# Swapping antibody residues against a helix-turn-helix protein

Target, a helix-turn-helix protein from Alphaproteobacteria: MISIEQIRAARGLLGWSQTDLAEAAGRSLPTIKRLERESDDGSAVSEDVRDAVRAALEKAGVEFIPENGGGAGVRMRKRKR

Starting antibody Fv, each chain numbered sequentially: VH: QVQLQESGPGLVKPSETLSLTCTVSGFPVSQSFWHWVRQAPGKGLEWLGVIYSDGETDYNTPFTSRLTISVDTSKNQFSLKLSSVTAADTAVYYCARLPTPSSDHWGQGTLVTVSS VL: EIVLTQSPDFQSVTPKEKVTITCRASQSIDIFVHWYQQKPDQSPKLLIKHADELDSGIPSRFSGSGSGTDFTLTINSLEAEDAATYYCQQYYDTPITFGQGTKLEIK

All structures and effects on binding here are a prediction model's presumably reasonable guesses, not measurements.

## 1. Light-chain Phe32 to threonine

What does threonine in place of light-chain Phe32, in CDR-L1, do? The starting design has no reliable placement on the target, so the ring's contacts are unknown.

Result: The swap is expected to reduce affinity and is dropped. The mutant's placement is also uncertain, leaving the loss unexplained.

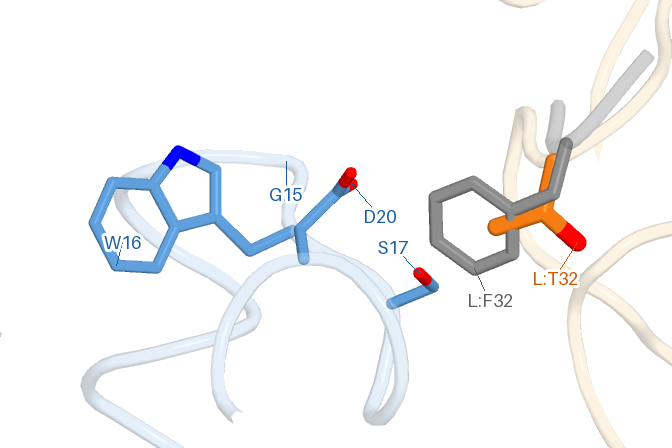
Threonine (orange) in place of light-chain Phe32 (gray), with target Gly15, Trp16, Ser17 and Asp20 (blue). Each close-up shows one of several predicted models, with close polar atoms joined by dashes; the discussion ignores those that don't recur across predictions.

## 2. Heavy-chain Arg97 to serine

What about serine in place of heavy-chain Arg97, at the base of CDR-H3? Its contacts are likewise unknown.

Result: This is a poorer predicted binder, with no trustworthy pose to show why. The starting sequence remains the working design.

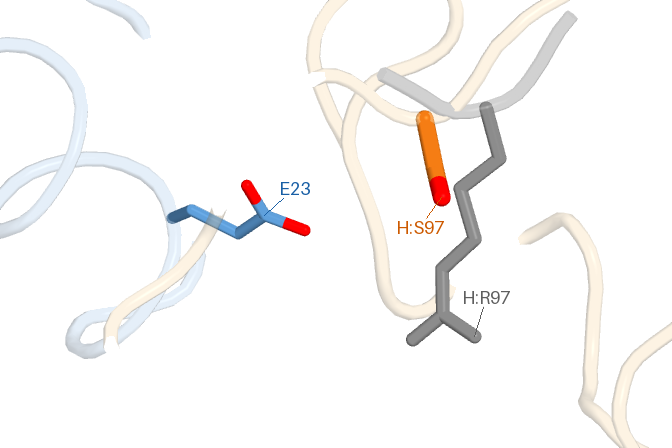
Serine in place of heavy-chain Arg97, with target Glu23.

## 3. Light-chain Tyr92 to aspartate

How does aspartate in place of light-chain Tyr92, in CDR-L3, fare? No partners can be assigned to the tyrosine.

Result: The mutant is a far better predicted binder and becomes the working design. It adopts a defined pose, yet Asp92 only grazes target Thr19 and Lys33. Removing the bulky ring may matter more than any new contact.

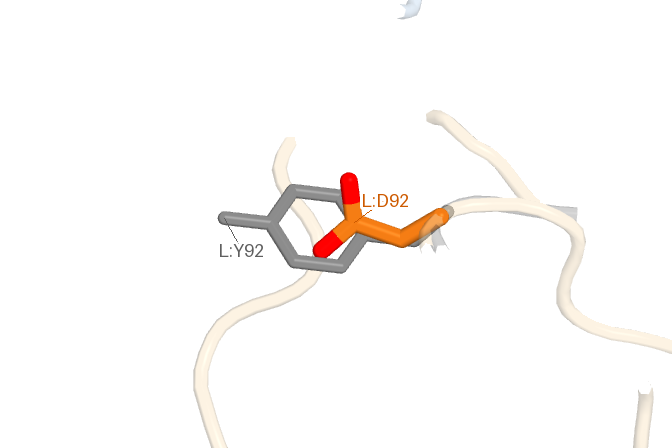
Aspartate in place of light-chain Tyr92, with no target residue near enough to draw.

## 4. Heavy-chain Thr100 to valine

What follows from valine in place of heavy-chain Thr100? This CDR-H3 residue rests against target Glu23.

Result: Predicted affinity hardly moves, and threonine stays. Valine also meets Glu23, suggesting that a similar shape serves without the hydroxyl.

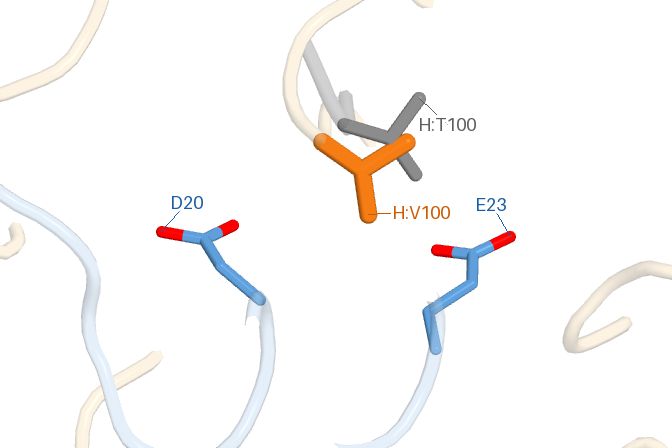
Valine in place of heavy-chain Thr100, with target Asp20 and Glu23.

## 5. Light-chain Phe32 to valine

What does valine in place of light-chain Phe32 do? In the working design, the ring lies against target Trp16 and Ser17.

Result: The swap is predicted to be very harmful and is discarded. The antibody loses its reliable placement, perhaps because a short, branched side chain cannot cover Trp16 as a ring does.

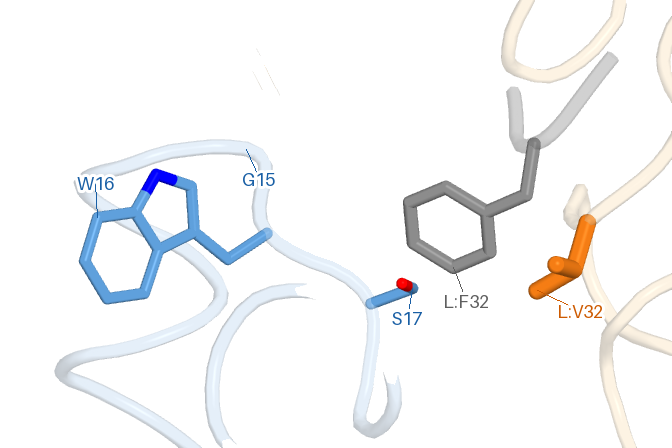
Valine in place of light-chain Phe32, with target Gly15, Trp16 and Ser17.

## 6. Heavy-chain Tyr52 to methionine

How about methionine in place of heavy-chain Tyr52? This CDR-H2 ring covers target Ser28, Leu29 and Pro30, where a loop enters a helix.

Result: A far poorer predicted binder emerges, so tyrosine remains. No dependable pose is found; flexible methionine probably lacks the flat surface this junction favors.

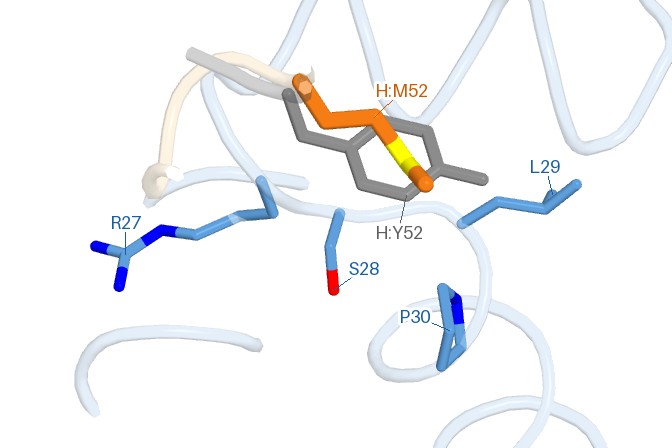
Methionine in place of heavy-chain Tyr52, with target Arg27, Ser28, Leu29 and Pro30.

## 7. Heavy-chain Tyr52 to asparagine

And asparagine in place of heavy-chain Tyr52, the same ring over target Ser28 to Pro30?

Result: This is expected to reduce affinity sharply and is set aside. The pose again becomes uncertain. Neither a small polar residue nor a flexible nonpolar one substitutes, which points to the ring's importance.

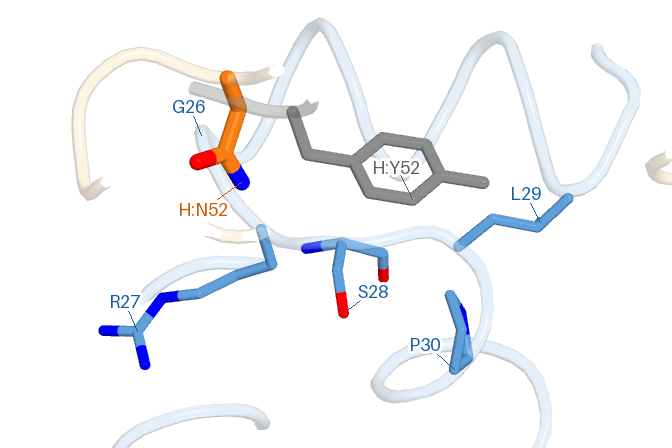
Asparagine in place of heavy-chain Tyr52, with target Gly26 through Pro30.

## 8. Heavy-chain Pro101 to arginine

What happens with arginine in place of heavy-chain Pro101? The CDR-H3 proline touches target Trp16.

Result: The swap is expected to enhance affinity and joins the working design. Arginine keeps Trp16 and reaches target Ala24. Meanwhile, heavy-chain Asp58 settles against target Pro30, and heavy-chain Phe33 leaves target Arg27. Longer reach or a freer backbone could explain the gain.

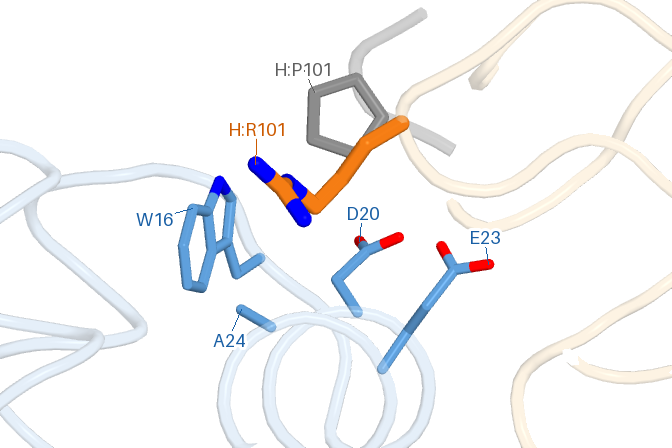
Arginine in place of heavy-chain Pro101, with target Trp16, Asp20, Glu23 and Ala24.

## 9. Light-chain Asp92 to asparagine

What comes of asparagine in place of light-chain Asp92, which skims target Thr19 and Lys33?

Result: The change is predicted to be neutral, and aspartate stays. Asparagine brushes only Lys33, and heavy-chain Asp58 eases off target Pro30. Negative charge at position 92 appears dispensable.

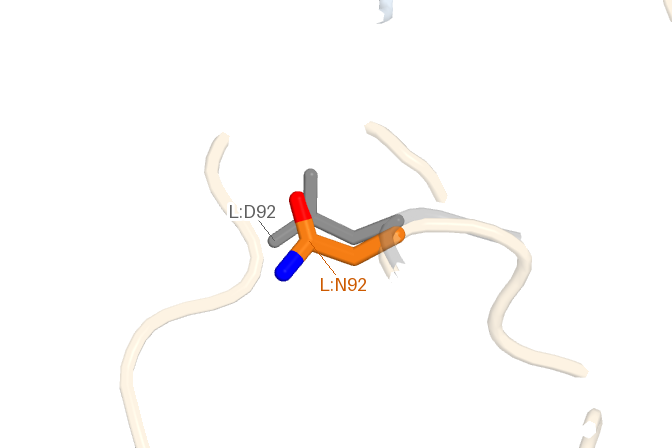
Asparagine in place of light-chain Asp92, with no target residue near enough to draw.

## 10. Light-chain Ile96 to phenylalanine

How does phenylalanine in place of light-chain Ile96 fare? This CDR-L3 isoleucine has no consistent target contact.

Result: Predicted to be helpful, the swap is carried forward. The ring reaches target Thr19 and Leu29, plausibly filling a gap beside these helix residues. Heavy-chain Thr100 also gains Thr19, although heavy-chain Asp58 and Arg101 lose their packing against target Pro30 and Ala24, respectively.

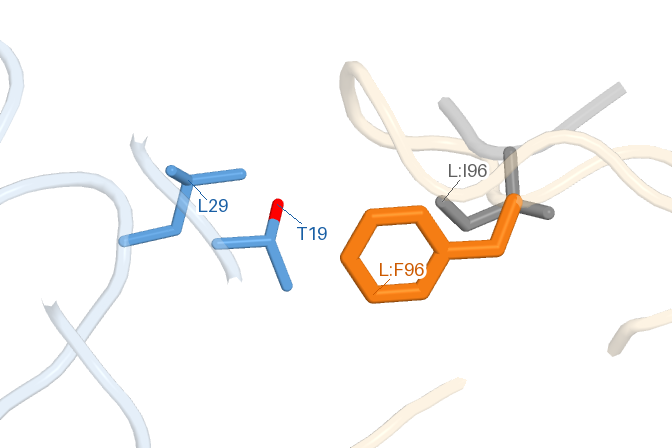
Phenylalanine in place of light-chain Ile96, with target Thr19 and Leu29.

## 11. Heavy-chain Pro28 to serine

What about serine in place of heavy-chain Pro28, a CDR-H1 residue with no lasting target contact?

Result: Expected affinity is about the same, so proline is retained. Serine does not engage the target either, which probably explains the indifference.

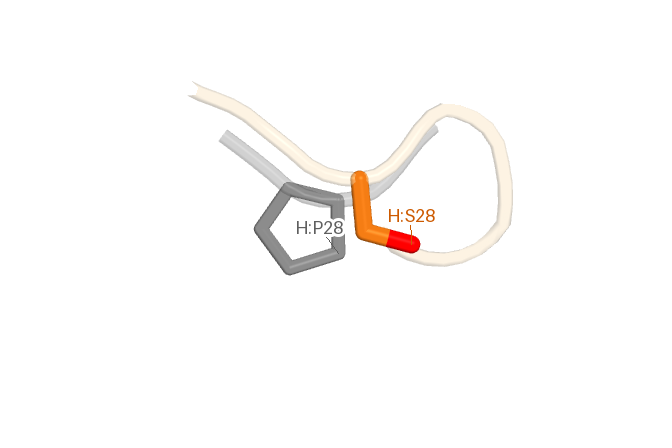
Serine in place of heavy-chain Pro28, with no target residue near enough to draw.

## 12. Heavy-chain Asp54 to tryptophan

What does tryptophan in place of heavy-chain Asp54 do? This CDR-H2 aspartate nestles against target loop residues Arg27 and Ser28, hydrogen-bonding to the Ser28 backbone.

Result: The mutant is a much poorer predicted binder and is dropped. It cannot be placed reliably. Tryptophan removes the hydrogen-bond acceptor and may also crowd the loop.

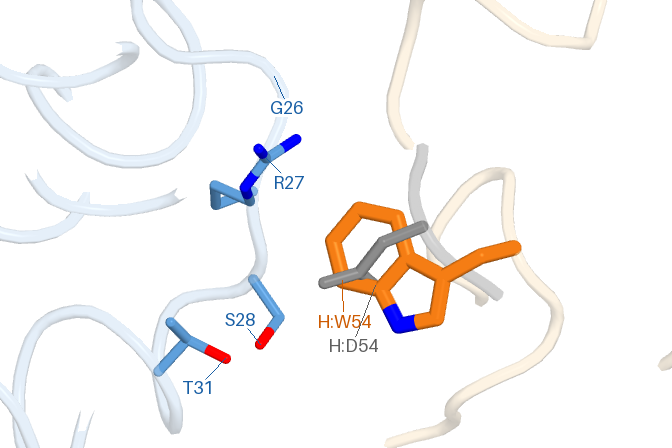
Tryptophan in place of heavy-chain Asp54, overlaid on the working design's pose, with target Gly26, Arg27, Ser28 and Thr31.

## 13. Light-chain Val33 to leucine

What follows from leucine in place of light-chain Val33? This CDR-L1 valine makes no regular contact with the target.

Result: The swap is predicted to be harmless but offers no gain, and valine stays. Leucine also remains off the interface, where its extra bulk seems tolerated.

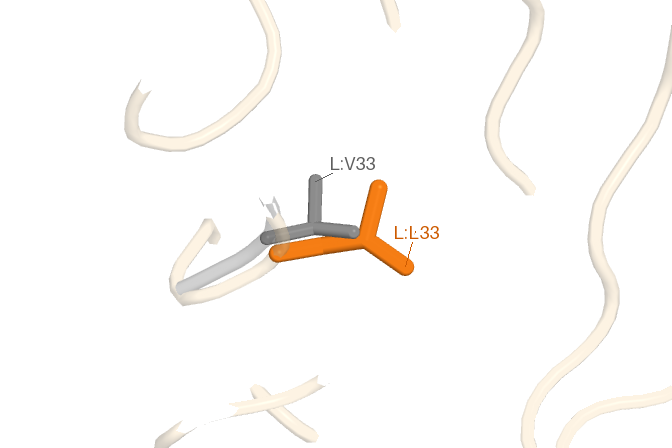
Leucine in place of light-chain Val33, with no target residue near enough to draw.

## 14. Heavy-chain Asp58 to lysine

How about lysine in place of heavy-chain Asp58, in CDR-H2? The aspartate just brushes target Pro30.

Result: A large reduction in affinity is expected, so aspartate remains. Lysine packs against Pro30, while heavy-chain Thr100 loses target Thr19. These contacts hardly explain so large a loss; the reversed charge may be unfavorable near a target surface bearing Arg27 and Lys33.

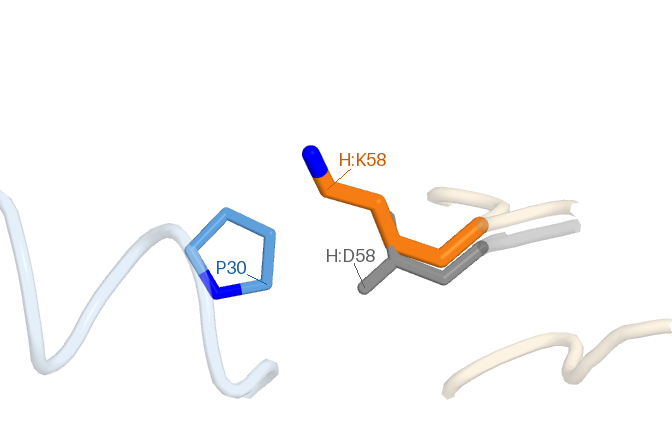
Lysine in place of heavy-chain Asp58, with target Pro30.

## 15. Heavy-chain Arg101 to phenylalanine

What happens with phenylalanine in place of heavy-chain Arg101? The arginine now lies against target Trp16 and Asp20, forming a salt bridge with the latter.

Result: The two are comparable predicted binders, and arginine is kept. Phenylalanine touches target Trp16, Asp20 and Ala24, while heavy-chain Thr100 parts from target Thr19. Broader packing may offset the missing salt bridge.

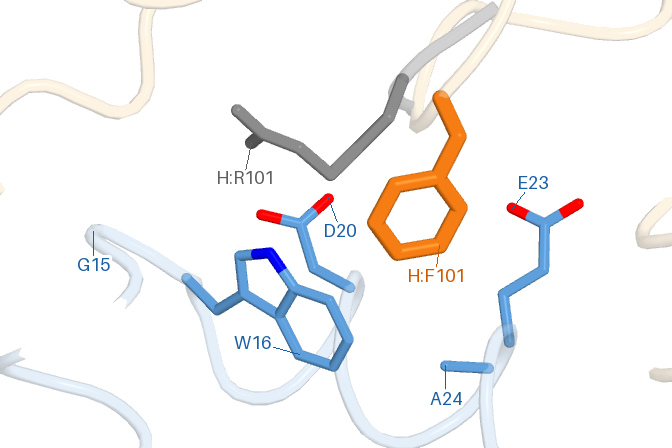
Phenylalanine in place of heavy-chain Arg101, with target Trp16, Asp20, Glu23 and Ala24.

## What this target wants

The best design, a far better predicted binder than the start, carries light-chain Asp92 and Phe96 and heavy-chain Arg101: VH: QVQLQESGPGLVKPSETLSLTCTVSGFPVSQSFWHWVRQAPGKGLEWLGVIYSDGETDYNTPFTSRLTISVDTSKNQFSLKLSSVTAADTAVYYCARLPTRSSDHWGQGTLVTVSS VL: EIVLTQSPDFQSVTPKEKVTITCRASQSIDIFVHWYQQKPDQSPKLLIKHADELDSGIPSRFSGSGSGTDFTLTINSLEAEDAATYYCQQYDDTPFTFGQGTKLEIK

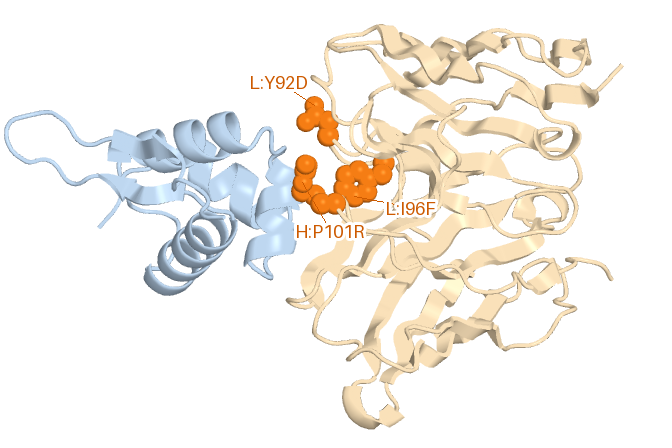
The final complex, with the target pale blue, the antibody pale orange and the swapped side chains as orange spheres.

The predictions favor aromatic rings at three positions: light-chain Phe32 against target Trp16 and Ser17, light-chain Phe96 against target Thr19 and Leu29, and heavy-chain Tyr52 over target Ser28 to Pro30. Heavy-chain Phe33, never swapped, adds another against target Ala22, Glu23 and Arg27.

Polar contacts complete the modelled interface. Heavy-chain Asp54 and Glu56 hydrogen-bond to target Ser28, and heavy-chain Thr100 to target Asp20 and Glu23, though valine served similarly there in an earlier design. The light-chain Tyr91 backbone bonds to target Thr19, and light-chain Asp93 pairs with target Lys33. The predictions also prefer a large side chain, charged or aromatic, at heavy-chain 101 and a small polar one at light-chain 92.

They argue against removing the rings at light-chain 32 or heavy-chain 52, and against tryptophan at heavy-chain 54, lysine at heavy-chain 58 and, in the starting design, serine at heavy-chain 97.